The target is a DUF4232 domain-containing protein from Streptomyces.

Target sequence: MRLRSALTSALTVTAALTLTATAASATIGTASAASVSRPGICPEKALDLHAAPGGQRNVARISVTNHGDRACVVDRIPTITFRGLDGSAETVPPAESGPYVLSRGERAYAAVRTADPAATEGHVVGSLSVSANPSHLGVTFRAATVGMPRGVHVWVPVTTLWQESRVVADSALAGALG

Starting minibinder sequence: DLEEEIKKYKSLDRAGRILFEREKYRQFIKEAEKSFGGLSTAALDKVRKEFRERYKELWRWVRV

The two are predicted to dock like this:
Amino acid sequence: MRLRSALTSALTVTAALTLTATAASATIGTASAASVSRPGICPEKALDLHAAPGGQRNVARISVTNHGDRACVVDRIPTITFRGLDGSAETVPPAESGPYVLSRGERAYAAVRTADPAATEGHVVGSLSVSANPSHLGVTFRAATVGMPRGVHVWVPVTTLWQESRVVADSALAGALG
Amino acid sequence: DLEEEIKKYKSLDRAGRILFEREKYRQFIKEAEKSFGGLSTAALDKVRKEFRERYKELWRWVRV
Repeated sequence: MRLRSALTSALTVTAALTLTATAASATIGTASAASVSRPGICPEKALDLHAAPGGQRNVARISVTNHGDRACVVDRIPTITFRGLDGSAETVPPAESGPYVLSRGERAYAAVRTADPAATEGHVVGSLSVSANPSHLGVTFRAATVGMPRGVHVWVPVTTLWQESRVVADSALAGALG
Repeated sequence: DLEEEIKKYKSLDRAGRILFEREKYRQFIKEAEKSFGGLSTAALDKVRKEFRERYKELWRWVRV
């Protein structure tokens, strides 16, 4: 169906061609309007990031809430970095960056294991930082805030993707670590 | 070439460094999946440890 091409033929009478618009609406000047509406990227100031103890050694719980006035997109991979170390937690299961839509007021959840409790390698650092995108500054949480008062042990750190609930995030971490 | 990867990594800002490491990890996992015909959860954990061991110079370089 080629509404655009029709214009080329008959539009010698251009002045009135789109009556049909067929409707209407359908007129192609707005073909972009037929595109799926995608929320834009969440501005960092619209996001509240939280972290808490994870209830197990070397496990932290994180969440992000969209308190802005519209739906927006974060990276489905939580960006988690550690004081004085470069690099970030890897996903379990492995995943690529991609969109995660947060509706207005919606919260998403992830769980982080900073090191296998049995690991003897790694670093102990004073804090970790969480952001919803790699380009965001994020929020820094002290080790005590995540239940690690002697410091965050970092070795092969991993995170779940953002999940719709705390239970799903905790289960995803537990299942990935088996 | 590790030396060139190090120079590239050092030229990137924070976001760029994170994305660079994610891409290297993805490539490493893809190679491991080809070699093993797929990865169980236990095999994946071992591959992650091996990735960290092989790239520990790069990982350590971002310590500041």

All structures and binding changes here are computed predictions, not measurements.

## Trial 1: Y9L/R52F

Problem: The binder's Tyr9 rests on target Asp86, while its Arg52 forms a salt bridge with Glu90 and touches Val156. Would Y9L/R52F be a gain or a loss for binding?

Solution: A predicted gain, making this the current lead. Leu9 has no lasting contact, but in a shifted pose Phe52 lies against target Trp155, Val156 and Pro157. A ring plausibly suits this hydrophobic patch, though neither mutation is tested alone.

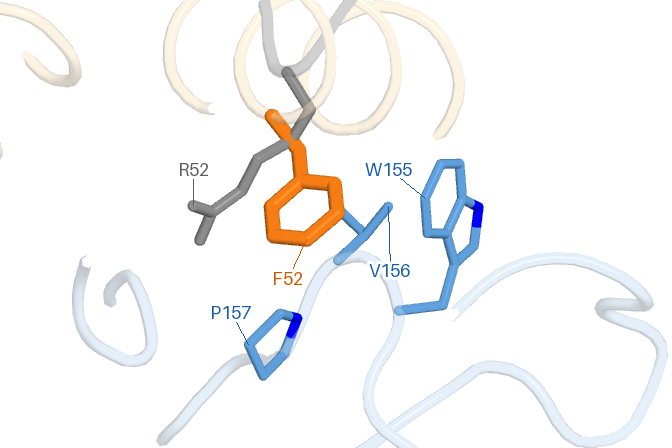
R52F beside Trp155, Val156 and Pro157, with the old side chain gray, the new one orange and target residues blue. In every panel, a dashed line is a polar contact in that particular model; a bond that most other predictions lack is treated as absent in the text.

## Trial 2: R22M/E23K/Q27T

Problem: In the binder's second helix, Arg22 pairs with target Asp75, touches Ile77 and hydrogen-bonds to Thr79 and Ser97. Its neighbours Glu23 and Gln27 make no stable contact. What does R22M/E23K/Q27T do to affinity?

Solution: Lowers it, in the model. The binder docks differently, with Met22 against target Glu90 and Thr27 grazing Glu96. Methionine cannot reproduce arginine's polar network, a likely cost.

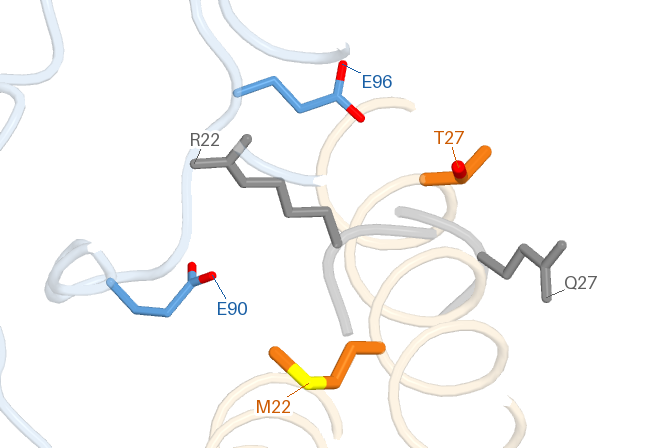
R22M and Q27T with target Glu90 and Glu96.

## Trial 3: A15E/F36L

Problem: Binder Ala15 nestles against target Pro134 and Ser135, while Phe36, further along helix two, has no regular partner. Following A15E/F36L, how does the binder compare with the current lead?

Solution: It is predicted to bind far worse, and cannot be placed reliably. A larger, charged side chain may not fit against that target loop.

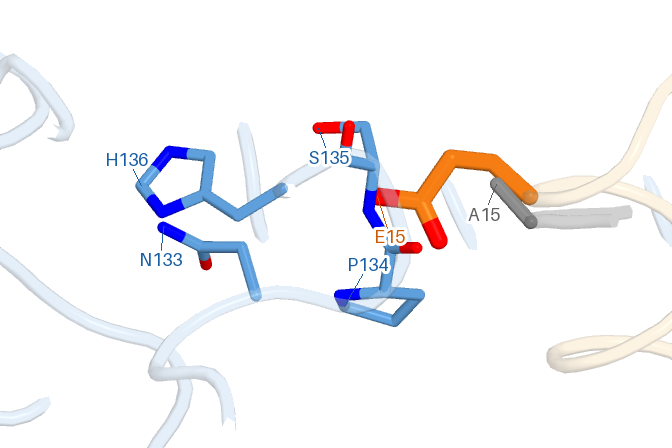
A15E overlaid on the lead's pose, near target Pro134 and Ser135.

## Trial 4: A15W/I18E/F51H

Problem: Binder Ala15 and Ile18 both touch target Pro134, and Phe51, in helix three, leans on target Glu90. Is the A15W/I18E/F51H variant going to bind worse?

Solution: Yes, far worse by prediction, with no dependable pose. Tryptophan may crowd the proline's loop, and Glu18 puts charge where a hydrophobic contact was.

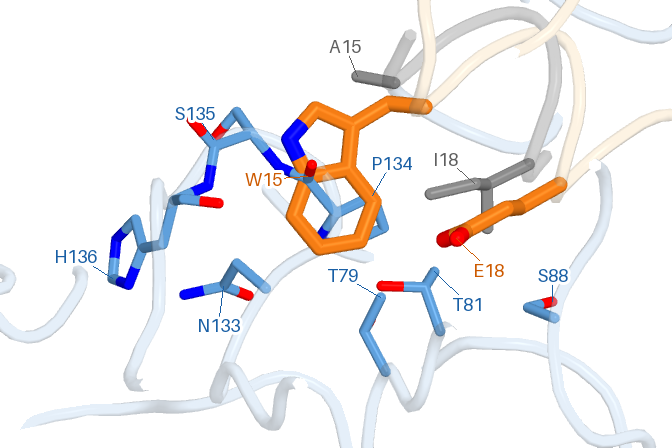
A15W and I18E overlaid on the lead's pose, near target Thr79 and Pro134.

## Trial 5: E4V/R22M/R48Y

Problem: Binder Glu4 has no partner on the target, Arg22 holds the network around Asp75, and Arg48 touches Val92. Would E4V/R22M/R48Y tighten or loosen the grip?

Solution: Loosen it greatly, the model predicts, and no clear docking emerges. This second setback involving R22M points toward the arginine without isolating it.

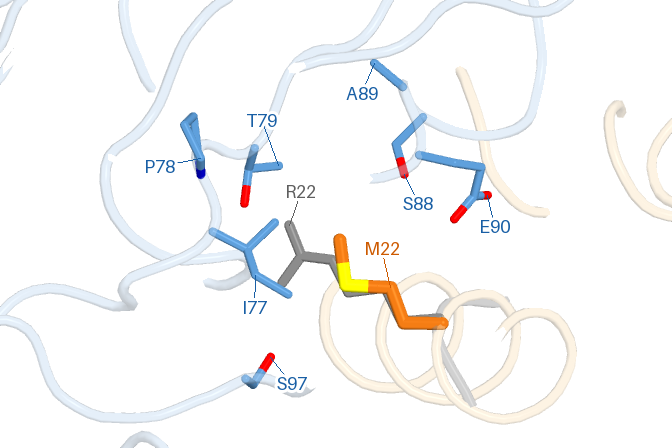
R22M overlaid on the lead's pose, near target Ile77, Thr79 and Ser97.

## Trial 6: K24E/R54N

Problem: Binder Lys24 brushes Leu11 near the target's N-terminus, and binder Arg54 hydrogen-bonds to Thr8. Is K24E/R54N better, worse or the same for binding?

Solution: Much worse, as computed, leaving the pose uncertain. Both mutations make the binder more negative, which might disfavor an acidic site, but those peripheral contacts hardly explain the drop.

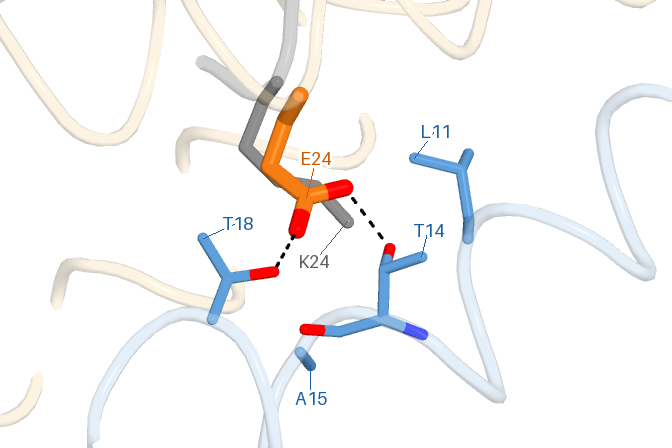
K24E with target Leu11, Thr14, Ala15 and Thr18.

## Trial 7: K8V/A15S/F20Y

Problem: Binder Lys8 and Phe20 lack stable contacts, while Ala15 sits on target Pro134 and Ser135. Would K8V/A15S/F20Y be a gain or a loss?

Solution: A large predicted loss, without a trustworthy pose. Even small, polar serine may be unwelcome at position 15, though the other mutations could contribute.

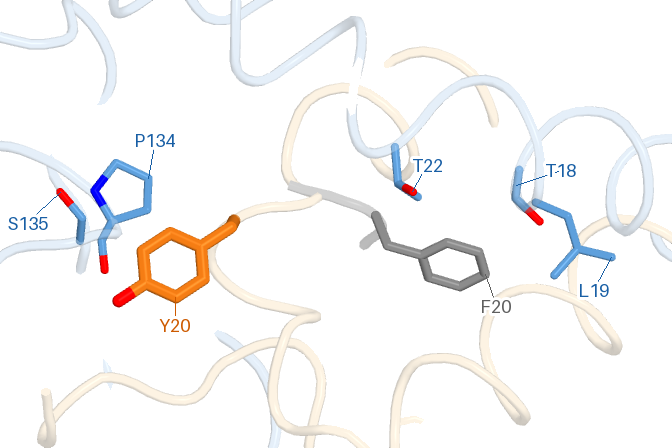
F20Y overlaid on the lead's pose, with target Leu19, Pro134 and Ser135.

## Trial 8: E21K/F51E

Problem: Binder Glu21 hydrogen-bonds to target Ser88 and touches Gly87 and the like-charged Glu90. Binder Phe51 also meets Glu90. What does E21K/F51E do to affinity?

Solution: Predicted affinity falls sharply. The pose shifts, Lys21 bonds to target Asp86 instead, and Glu51 brings negative charge beside Glu90. Losing the Ser88 bonds and the ring's packing probably outweighs the new salt bridge.

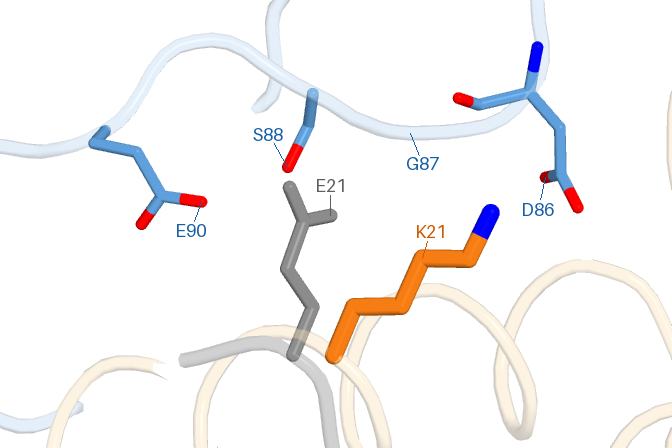
E21K with target Asp86, Gly87, Ser88 and Glu90.

## Trial 9: L19Y/E21N/R22N

Problem: Along the binder's second helix, Leu19 touches target Pro134, Glu21 holds Ser88, and Arg22 pairs with Asp75. How does L19Y/E21N/R22N compare with the current lead?

Solution: Its modelled binding is far weaker, and its placement unresolved. Short, neutral asparagine probably cannot replace Arg22, although two other contact residues change with it.

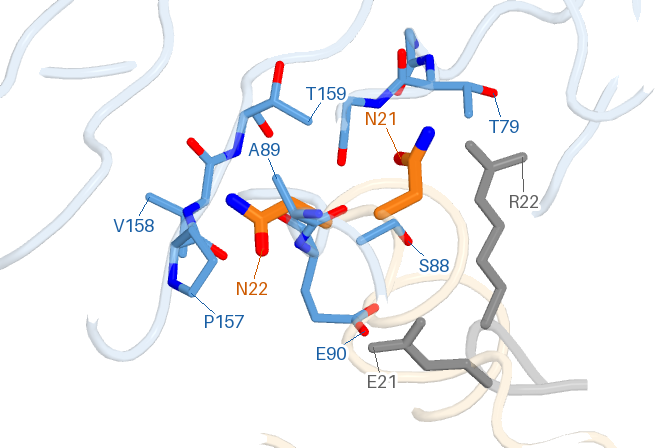
R22N and E21N overlaid on the lead's pose, near target Thr79, Ser88 and Glu90.

## Trial 10: E4V/E23T/R48M

Problem: Binder Arg48, in helix three, lies against target Val92, while Glu4 and Glu23 have no lasting contacts. Is E4V/E23T/R48M going to bind worse?

Solution: Yes, the prediction is worse. The pose shifts, and Met48 keeps target Val92 while adding Val158. The contacts do not explain this loss.

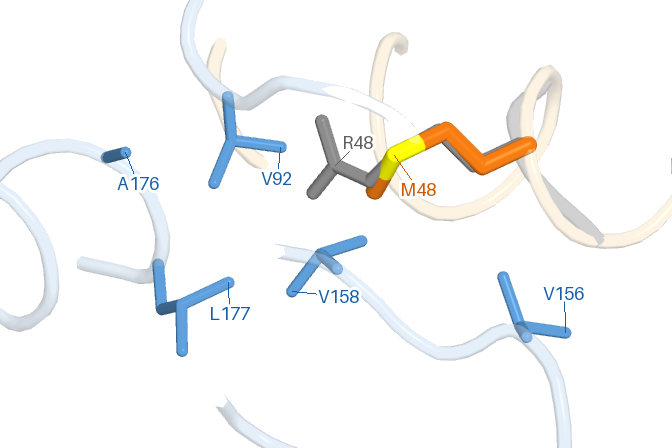
R48M with target Val92, Val156 and Val158.

## Trial 11: F52Y

Problem: Binder Phe52 covers target Trp155, Val156 and Pro157. Would F52Y tighten or loosen the grip?

Solution: Tighten it, by prediction, so Tyr52 joins the current lead. It covers the same patch, while a shift in pose brings binder Arg63 against target Asp86. The added hydroxyl has no identified partner, so it may help by changing how the helix sits.

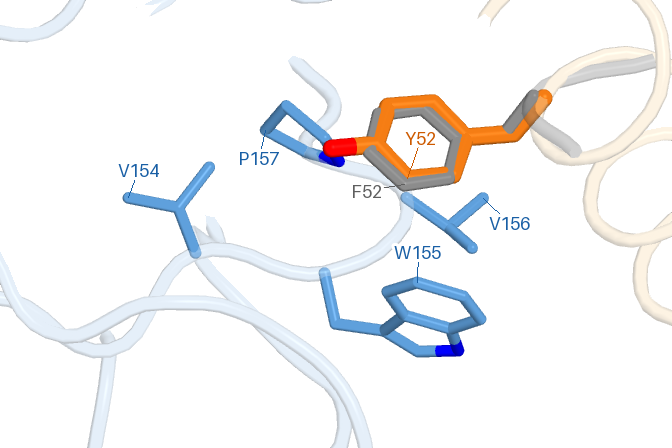
F52Y with target Trp155, Val156 and Pro157.

## Trial 12: Y25R

Problem: Binder Tyr25, in helix two, spans target Glu90 and Pro94 and hydrogen-bonds to the Thr91 backbone. Is Y25R better, worse or the same?

Solution: Far worse in predicted binding. Binder Arg25 and Arg48 both form salt bridges with Glu90, but position 25 loses Pro94 and Thr91. The ring and its hydroxyl seem to matter more than charge pairing.

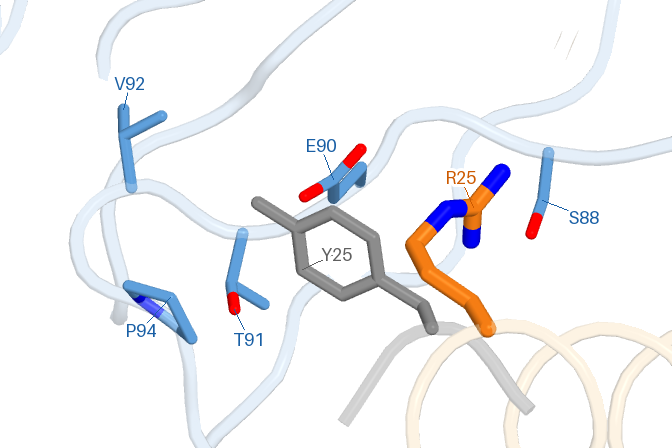
Y25R with target Glu90, Thr91 and Pro94.

## Trial 13: I29M/R63N/V64Q

Problem: Binder Ile29 touches target Pro94. At the binder's tail, Arg63 forms a salt bridge with target Asp86 and Val64 has no steady partner. Would I29M/R63N/V64Q be a gain or a loss?

Solution: A computed gain, and all three enter the current lead. Met29 keeps Pro94, Asn63 hydrogen-bonds to Asp86, and Gln64 stays free. Binder Arg22 adds a bond to the target's Ile77 backbone, and binder Lys49 pairs with Glu121, suggesting a better overall fit that no single mutation can claim.

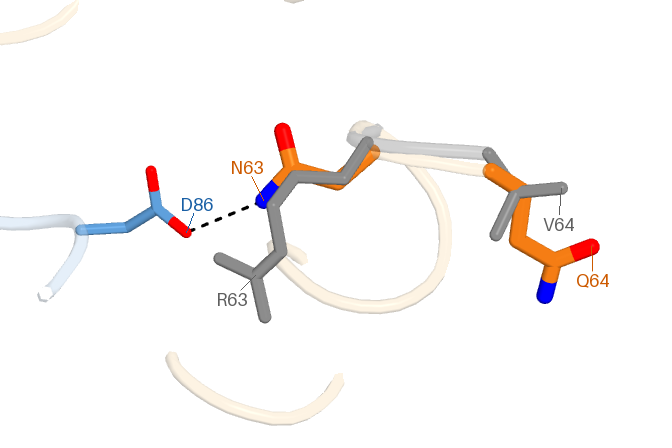
R63N and V64Q with target Asp86.

## Trial 14: K24W/E50D/F51R

Problem: Binder Phe51 rests on target Glu90, while Lys24 and Glu50 hold no stable contacts in the current lead. What does K24W/E50D/F51R do to affinity?

Solution: Lowers it steeply, in the model. Arg51 gains a salt bridge with Glu90, but the binder shifts, its Tyr25 losing the Thr91 bond and its Met29 leaving Pro94. That disruption may cost more than the ion pair returns.

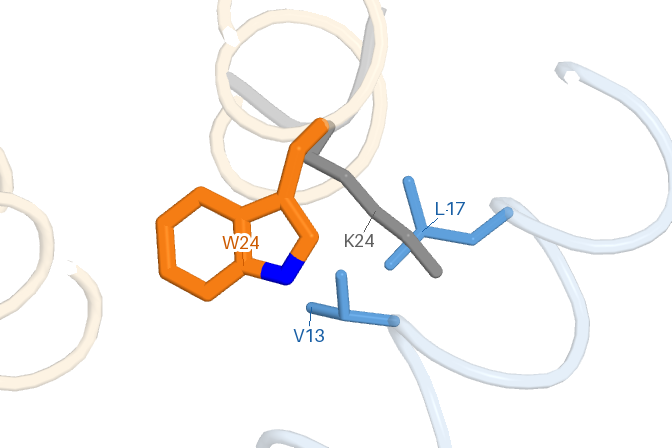
K24W with target Val13 and Leu17.

## Trial 15: Y25H/Q27E/R54K

Problem: Binder Tyr25 contacts target Glu90, Thr91 and Pro94, whereas Gln27 and Arg54 currently lack regular partners. How does Y25H/Q27E/R54K compare with the current lead?

Solution: It is expected to bind worse. His25 hydrogen-bonds to Glu90 but gives up Thr91 and Pro94, probably because the smaller ring lacks tyrosine's reach.

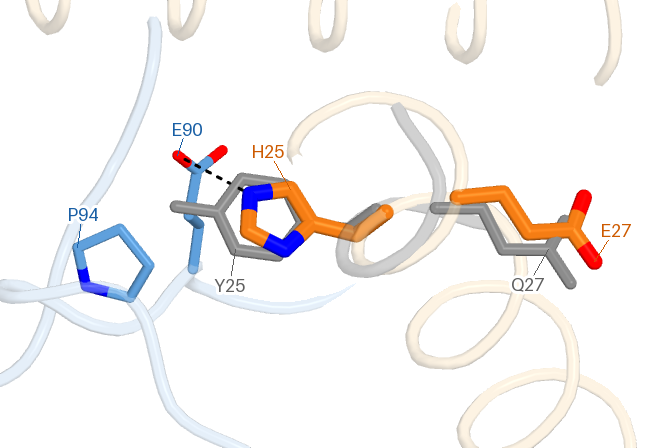
Y25H and Q27E with target Glu90 and Pro94.

## What this target wants

The best design comes from trial 13 and carries Y9L/I29M/R52Y/R63N/V64Q. It is predicted to bind far better than the start, with a confidently modelled interface.

Final sequence: DLEEEIKKLKSLDRAGRILFEREKYRQFMKEAEKSFGGLSTAALDKVRKEFYERYKELWRWVNQ

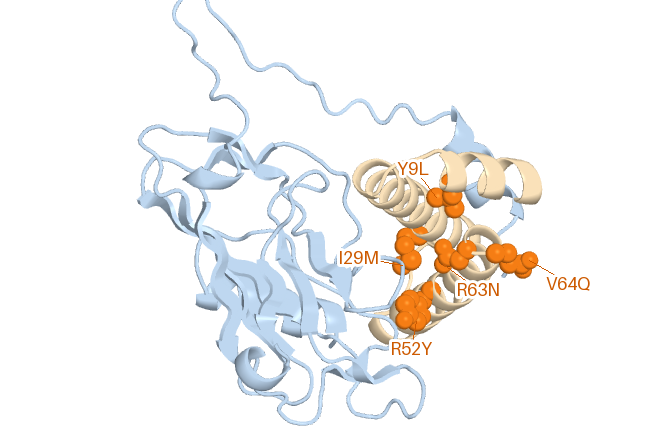
The final complex, with the target pale blue, the binder pale orange and mutated side chains as orange spheres.

On the binder's second helix, the predictions favor small Ala15 and hydrophobic Ile18 and Leu19 around target Pro134. They also favor Glu21 bonding to target Ser88, and long, positive Arg22 reaching Asp75, Thr79 and Ser97. These preferences are inferred from combined mutations.

The firmest evidence, from single mutations, supports two binder tyrosines: Tyr25 across target Glu90, Thr91 and Pro94, and Tyr52 on Trp155, Val156 and Pro157. The best design also has hydrophobic Met29 on Pro94, uncharged Phe51 against Glu90, and polar Asn63 at Asp86.

The predictions discourage bulk or polarity at position 15, replacing Arg22, and trading aromatic packing for charge near target Glu90, even when a salt bridge results.